Designing a nanobody against NADH-quinone oxidoreductase subunit E

How does a binder grip a surface where oily and charged groups lie side by side? This site on NADH-quinone oxidoreductase subunit E, from Alphaproteobacteria, mixes tryptophans, leucine and valines with acidic residues and a lysine. A nanobody must cover nonpolar surface without leaving buried polar groups short of partners.

Target sequence: MDAPEGEPDDLKLIKGVGPKLEQTLNALGVWHYAQIASWSEAEVAWVDANLKGFRGRVSRDGWVEQARKLAAGEETEFSKRASKTGMYDK

Starting nanobody: QVQLQESGGGLVQAGDSLRLSCAASGRTSSTDVMGWFRQAPGKEREFVAGILLILRHTHYADFVKGRFTISRDNVKNTVYLQMNSLKPEDTAVYYCAAKVDPLNMDDESLYDYWGQGTQVTVSS

The two are predicted to dock like this:
Amino acid sequence: MDAPEGEPDDLKLIKGVGPKLEQTLNALGVWHYAQIASWSEAEVAWVDANLKGFRGRVSRDGWVEQARKLAAGEETEFSKRASKTGMYDK
Amino acid sequence: QVQLQESGGGLVQAGDSLRLSCAASGRTSSTDVMGWFRQAPGKEREFVAGILLILRHTHYADFVKGRFTISRDNVKNTVYLQMNSLKPEDTAVYYCAAKVDPLNMDDESLYDYWGQGTQVTVSS
């Protein structure tokens, strides 16, 4: 599995991605919002089918759109709430 | 149900490059990972490189140190191993392998499908 390019993104700022799912994504070589934001329909379908215990989450929770916003430096409704706690000071 | 055929091996001098190819045929749609392993005479087979086909995530053994690059064709079910700056210690039979599970690319025991191997010989 590749290492992140520079600092890894906090994938948990995507609604539906908890610590365990982030670890799974990292093991698959996914470290950055831009990677998720770039997924084609076929890649989404593959990930949806292959996240054991979390099947269908990419589509259900709209990860690609959330990742696109986060990669552009925008906030989502979910990431705003996480930021208000001070846990995510980026 | 997946057949793998390696090509591109041969005899080269230290410092040379070779490009290995692995063509996959059969029910390739269920294969998640393709990898390269090698076995030198008298040694156990060892992982060289792997690729998660759909996401193009790559993983390399430490001894590779940027000398080898695994890649895939965008259209064909073909994977390549570009081997640069070859050393005599790279002399081995190189095997292409494939598996369903996307994780643990370096675990030989998880690979279900294997090619016949192609000999790479690097003379000093």
């Amino acid at each position: 599995m590749d290492a992140p390019e520079g600092e890894p993104d906090d994938l948990k700022l995507i609604k539906g991605v908890g610590p365990k799912l982030e670890q799974t994504l990292n093991a698959l070589g996914v470290w950055h919002y831009a990677q998720i934001a770039s997924w084609s329909e076929a890649e989404v379908a593959w990930v949806d089918a292959n996240l054991k215990g979390f099947r269908g989450r990419v589509s259900r929770d709209g990860w690609v759109e959330q990742a696109r916003k986060l990669a552009a430096g925008e906030e989502t409704e979910f990431s705003k709430r996480a930021s208000k706690t001070g846990m995510y000071d980026k | 149900q997946v057949q793998l055929q390696e090509s591109g091996g041969g005899l080269v001098q230290a410092g040379d490059s070779l490009r290995l190819s692995c063509a996959a045929s059969g029910r390739t749609s269920s294969t998640d990972v393709m990898g390269w392993f090698r076995q030198a005479p008298g040694k156990e087979r060892e992982f060289v490189a792997g690729i998660l086909l759909i996401l193009r995530h790559t993983h390399y053994a430490d001894f590779v140190k940027g000398r080898f690059t695994i890649s895939r064709d965008n259209v064909k079910n073909t994977v390549y191993l570009q081997m640069n700056s070859l050393k005599p210690e790279d002399t081995a039979v190189y095997y292409c392998a494939a598996k369903v599970d996307p994780l643990n690319m370096d675990d030989e025991s998880l690979y279900d499908y294997w090619g016949q191997g192609t000999q790479v010989t690097v003379s000093s």

All structures and binding outcomes here are computed rather than measured. Numbering runs sequentially along each chain, not by an antibody scheme. Every substitution is in the nanobody and is judged against the working design, the best so far, which begins as the starting sequence.

1. Does changing Leu55 to Tyr and Asp101 to Glu leave binding unchanged? No, predicted binding goes down sharply. In CDR2, Leu55 rests against the target's Trp39 and Glu43, while Asp101 in CDR3 forms a salt bridge with target Lys52. The variant has no reliable bound structure, and neither substitution can be blamed alone.

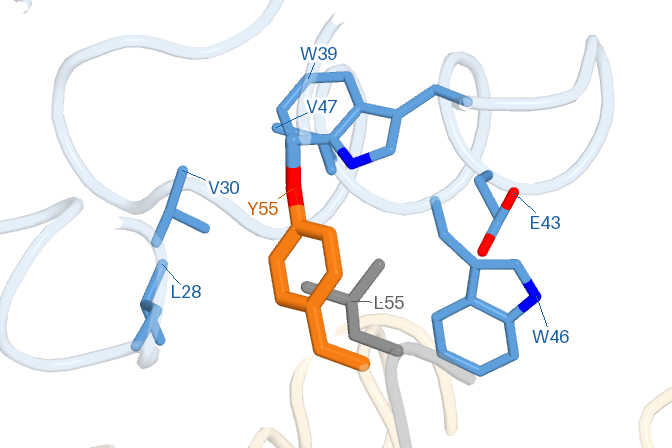
Leu55 to Tyr near target Trp39, Glu43 and Trp46, with the old side chain gray, the new one orange and target residues blue. The close-ups each come from a single predicted structure, whose polar contacts are dashed; the description keeps to bonds found in a majority of the models.

2. What happens to binding if we change Ile54 to Phe? It is predicted to get much weaker. Ile54 in CDR2 lies against Glu43 and Trp46 on a target helix, and with Phe the nanobody finds no convincing placement. The rigid ring is probably too bulky there.

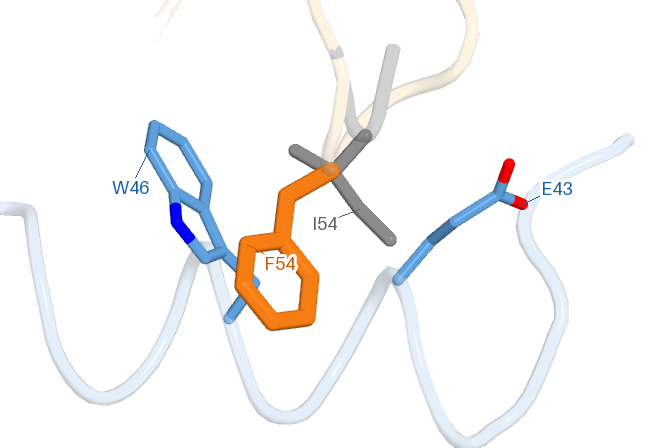
Ile54 to Phe beside target Glu43 and Trp46.

3. Would Asp32 to Leu be a gain or a loss? A large predicted loss. Asp32 in CDR1 both touches and hydrogen-bonds to target Trp46, whereas the variant cannot be docked with confidence. Leucine's side chain cannot hydrogen-bond, so this position may prefer a polar group.

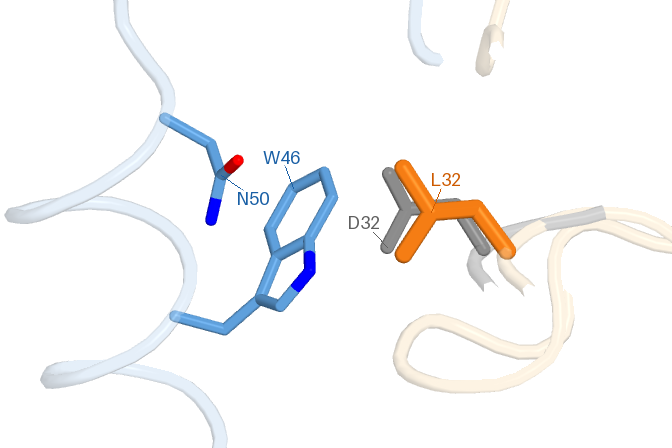
Asp32 to Leu beside target Trp46 and Asn50.

4. Does binding rise after Ile54 to Leu, Thr58 to Gly and Pro102 to Arg? No, it falls steeply in the prediction, leaving no dependable complex. Originally Ile54 meets target Glu43 and Trp46, Thr58 pairs backbones with target Asp2, and Pro102 covers target Leu28 and Trp46. Arginine may suit that nonpolar patch poorly, though its effect is not isolated.

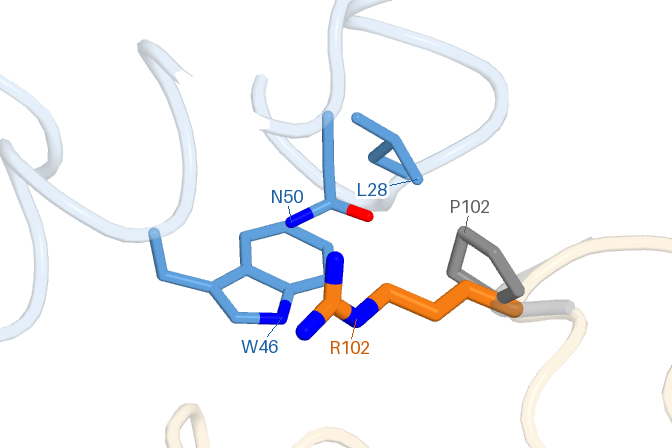
Pro102 to Arg, overlaid on the earlier design's pose, near target Leu28, Trp46 and Asn50.

5. Is binding unchanged by Asp32 to Phe and Leu52 to Tyr? No, modelled binding goes far down. Both original residues touch target Trp46, and the variant's placement is uncertain. Two added rings may crowd the tryptophan.

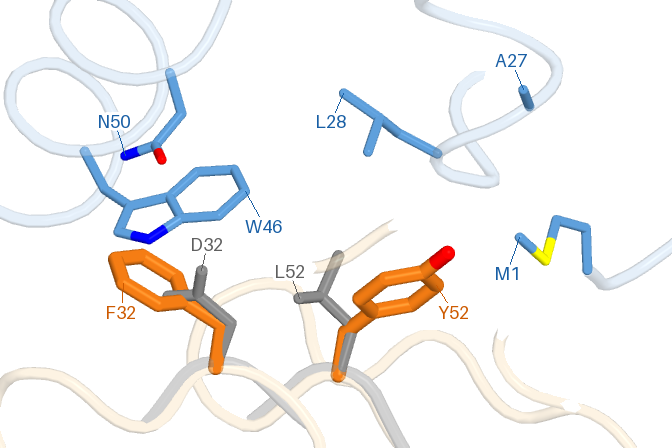
Asp32 to Phe and Leu52 to Tyr, overlaid on the earlier design's pose, near target Leu28 and Trp46.

6. What happens if we go with His57 to Tyr? Predicted binding improves. His57 in CDR2 hydrogen-bonds to the backbone of target Met1 and Asp2 and touches Met1, Leu28 and Gly29. Tyrosine instead lies against target Gly29 and Val30 and hydrogen-bonds to Trp39, plausibly thanks to its longer reach. The nanobody's Leu55 also gains contact with target Trp46, while its Asp101 loses the salt bridge. This variant becomes the working design.

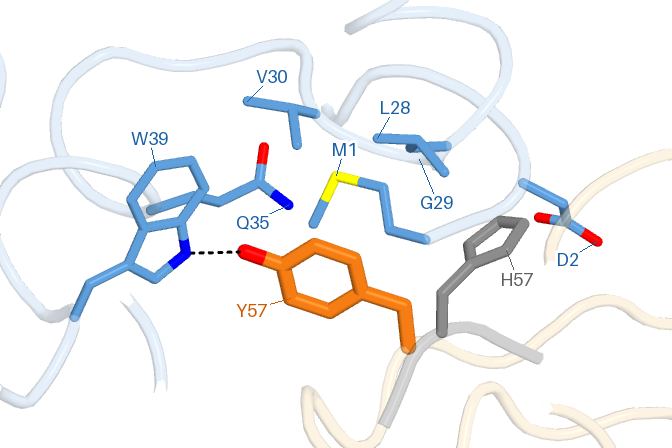
His57 to Tyr among target Met1, Asp2, Gly29, Val30 and Trp39.

7. Would Thr58 to Ser be a gain or a loss? Neither one, as predicted binding stays about level. The backbone hydrogen bond with target Asp2 gives way to a glancing contact, suggesting that this bond contributes little. The working design keeps Thr58.

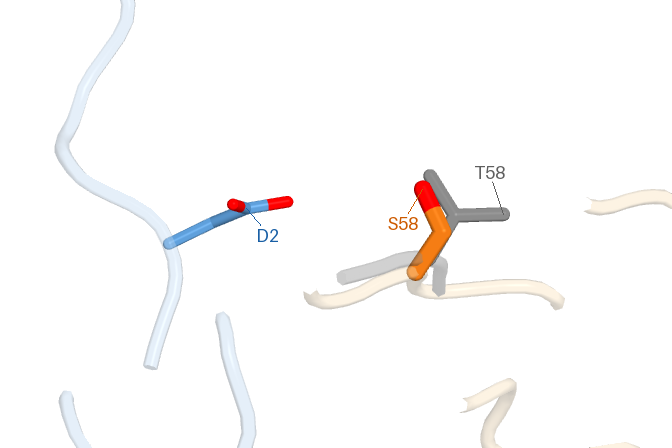
Thr58 to Ser beside target Asp2.

8. Does binding rise with Asp32 to Val, Thr58 to Ser and Leu103 to Ile? No, it is predicted to fall. Val32 still touches target Trp46, but Ser58 only grazes target Met1 and Asp2. In CDR3, Leu103 spans target Ala27 and Leu28, whereas isoleucine reaches only Leu28. Since Ser58 alone is about neutral, suspicion falls on the other two substitutions.

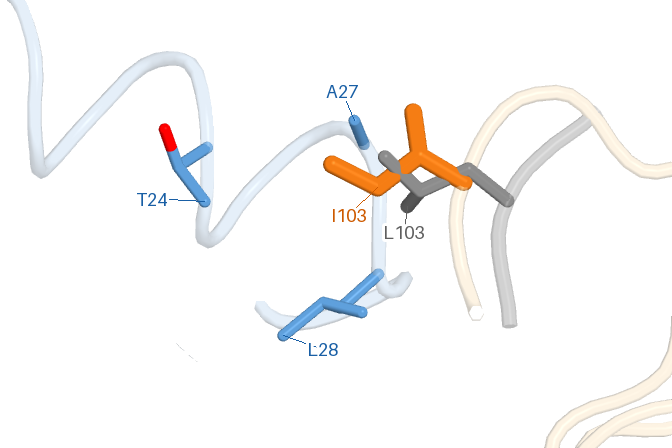
Leu103 to Ile near target Thr24, Ala27 and Leu28.

9. Do Leu52 to Val and His59 to Val leave binding unchanged? No, computed binding goes down. Val52 keeps target Trp46 and adds Leu28, while position 59 shifts from target Asp2 to Met1. The nanobody's Tyr57 and Met105 gain contacts, but its Thr58 and Tyr60 lose backbone hydrogen bonds to target Asp2, and its Leu103 leaves target Ala27. The gains apparently fail to repay the losses.

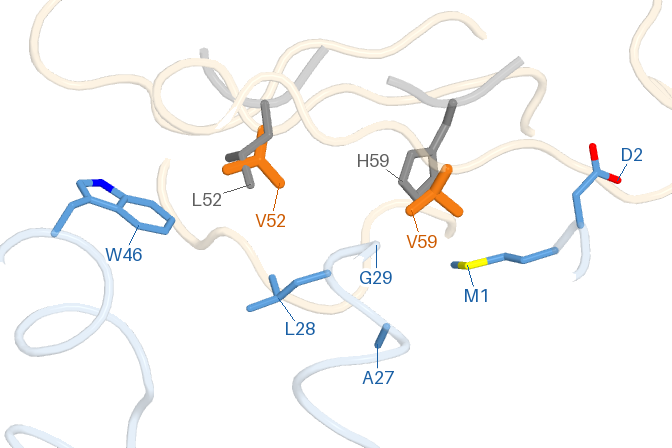
Leu52 to Val and His59 to Val near target Met1, Asp2, Leu28 and Trp46.

10. What happens with Leu52 to Tyr and Tyr57 to Ile? Predicted binding gets weaker. Position 52 trades target Trp46 for Leu28, and Ile57 keeps only target Gly29, losing Val30 and the Trp39 hydrogen bond. The nanobody's Leu55 gains contacts and its Arg56 forms a salt bridge with target Glu43, but its Thr58 loses the backbone bond and its Leu103 releases target Ala27 and Leu28.

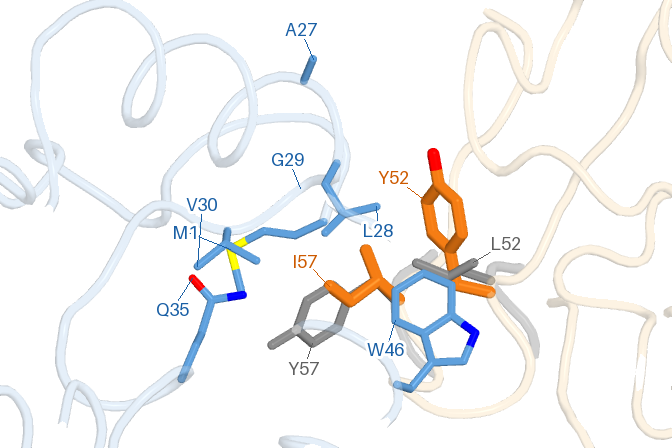
Leu52 to Tyr and Tyr57 to Ile near target Leu28, Gly29, Val30 and Trp46.

11. Would Tyr57 to Arg with Pro102 to Glu be a gain or a loss? A heavy predicted loss, with no trustworthy bound arrangement. Tyr57 normally meets target Gly29, Val30 and Trp39, and Pro102 meets target Leu28 and Trp46. Both substitutions bring charge to largely nonpolar surface, where shedding water is probably costly.

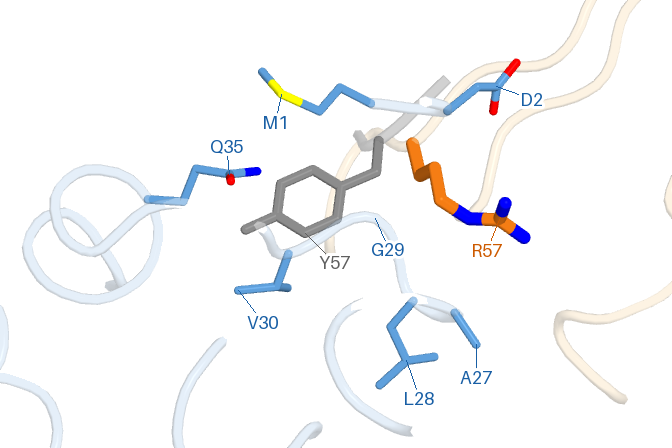
Tyr57 to Arg near target Leu28, Gly29, Val30 and Gln35.

12. Does binding rise after Thr58 to Lys? No, it stays roughly flat in the prediction. Lysine keeps the hydrogen bond with target Asp2, which joins two backbones and needs no particular side chain. Thr58 stays in the working design.

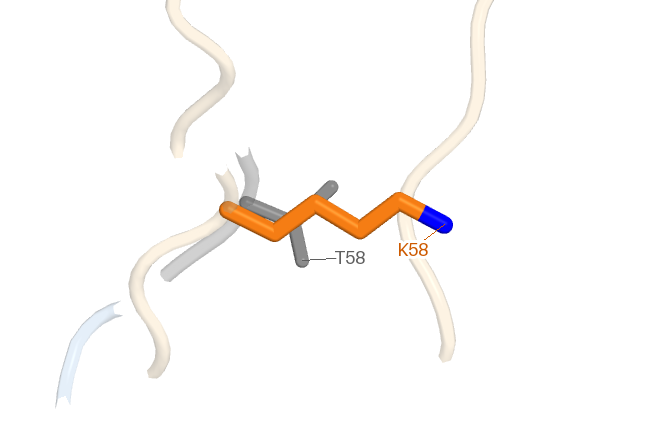
Thr58 to Lys, with no target residue close enough to be drawn.

13. Does Tyr57 to Val leave binding unchanged? No, predicted binding goes down. Valine touches target Gly29 but loses Val30 and the Trp39 hydrogen bond, although the nanobody's Leu55 now touches that tryptophan. This lone substitution suggests that tyrosine's ring and hydroxyl are useful here.

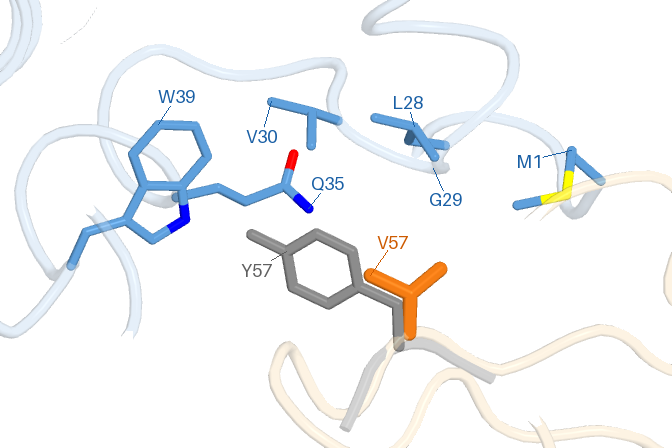
Tyr57 to Val near target Gly29, Val30 and Trp39.

14. What happens if we combine Asp32 to Asn, Ile54 to Val and Val100 to Glu? Predicted binding improves greatly. In the working design Asp32 merely leans on target Trp46, and Asn32 adds a hydrogen bond to it. The smaller Val54 retains target Glu43 and Trp46, while position 100 has no lasting contact before or after. The nanobody's Leu55 gains target Trp39, its His59 moves from target Asp2 to Met1, and its Thr58 loses the backbone bond. A neutral amide may suit the tryptophan's edge, but the credit cannot be divided. All three substitutions are carried forward.

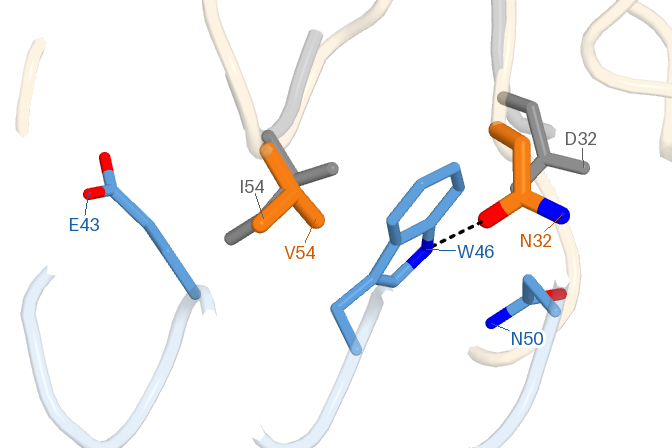
Asp32 to Asn and Ile54 to Val beside target Glu43, Trp46 and Asn50.

15. Would Leu52 to Ile with Asp101 to Glu be a gain or a loss? A predicted gain. Position 52 touches target Leu28 and Trp46 either way. Asp101 has no steady partner, but the longer glutamate forms a salt bridge with target Lys52. That may outweigh two lost contacts, Leu55 with target Trp39 and Pro102 with target Leu28. Glu101 also appears in variant 1, so the loss there may reflect Tyr55 or the different surrounding sequence. Ile52 and Glu101 join the working design.

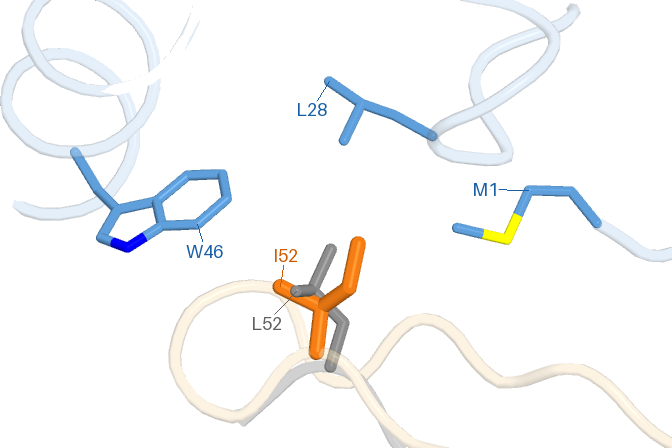
Leu52 to Ile near target Met1, Leu28 and Trp46.

16. Does binding rise after Arg56 to Gly and Thr58 to Arg? No, modelled binding stays about flat. Position 56 has no persistent target contact in either form, and Arg58 turns a faint touch on target Asp2 into a backbone hydrogen bond, which again seems to matter little. Neither substitution is kept.

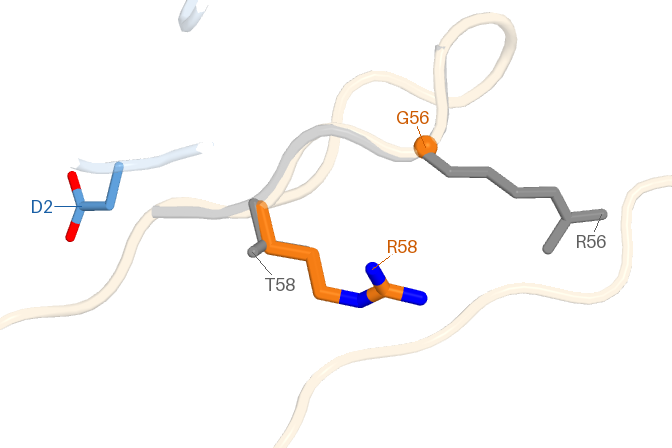
Arg56 to Gly and Thr58 to Arg, with target Asp2.

17. Do Asn32 to Arg, Val54 to Ala and Leu103 to Tyr leave binding unchanged? No, predicted binding drops sharply, and no credible complex emerges. In the working design Asn32 hydrogen-bonds to target Trp46 and Asn50, Val54 meets target Glu43 and Trp46, and Leu103 covers target Ala27 and Leu28. Arginine and tyrosine may be too large and alanine too small, but their effects cannot be separated.

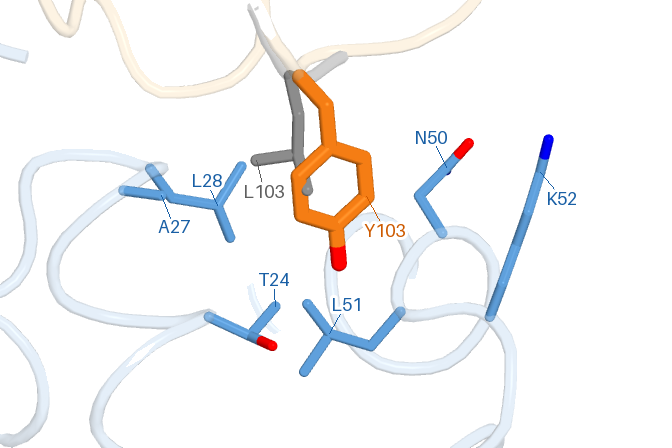
Leu103 to Tyr, overlaid on the earlier design's pose, near target Thr24, Ala27 and Leu28.

The best design overall is variant 15, predicted to bind far better than the start and modelled with a confident interface. It carries Asn32, Ile52, Val54, Tyr57, Glu100 and Glu101.

Final sequence: QVQLQESGGGLVQAGDSLRLSCAASGRTSSTNVMGWFRQAPGKEREFVAGIILVLRYTHYADFVKGRFTISRDNVKNTVYLQMNSLKPEDTAVYYCAAKEEPLNMDDESLYDYWGQGTQVTVSS

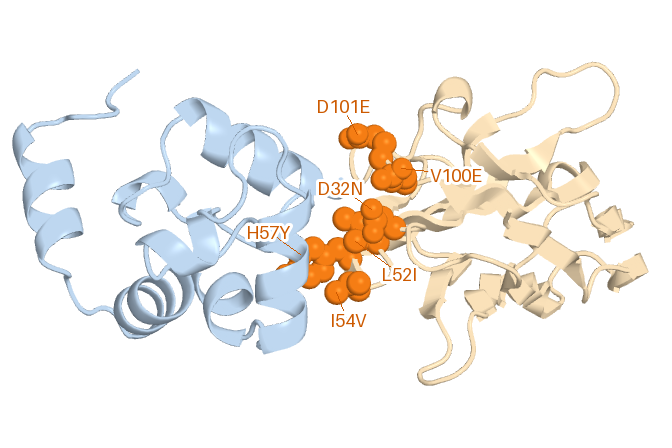
The whole final complex, with the target pale blue, the nanobody pale orange and side chains that differ from the start as orange spheres.

The predictions favor surrounding target Trp46 with modest nonpolar side chains, here the nanobody's Ile52, Val54, Leu55 and Pro102, while its Leu103 covers target Ala27 and Leu28. Around that core they favor well-placed polar groups: a compact Asn32 for target Trp46 and Asn50, Tyr57 for target Trp39, and Glu101 for target Lys52. Of the substitutions kept, only Tyr57 shows its benefit in isolation. The nanobody's His59 and the backbone of its Tyr60 hold the target's N-terminus, while positions 56 and 58 appear tolerant.

The predictions disfavor Phe at nanobody position 54, Leu at 32 and short aliphatic residues at 57. With less certainty, because the substitutions come in groups, they also disfavor aromatic rings at 52, 55 and 103, bulky residues at 32, and charge at 57 or 102.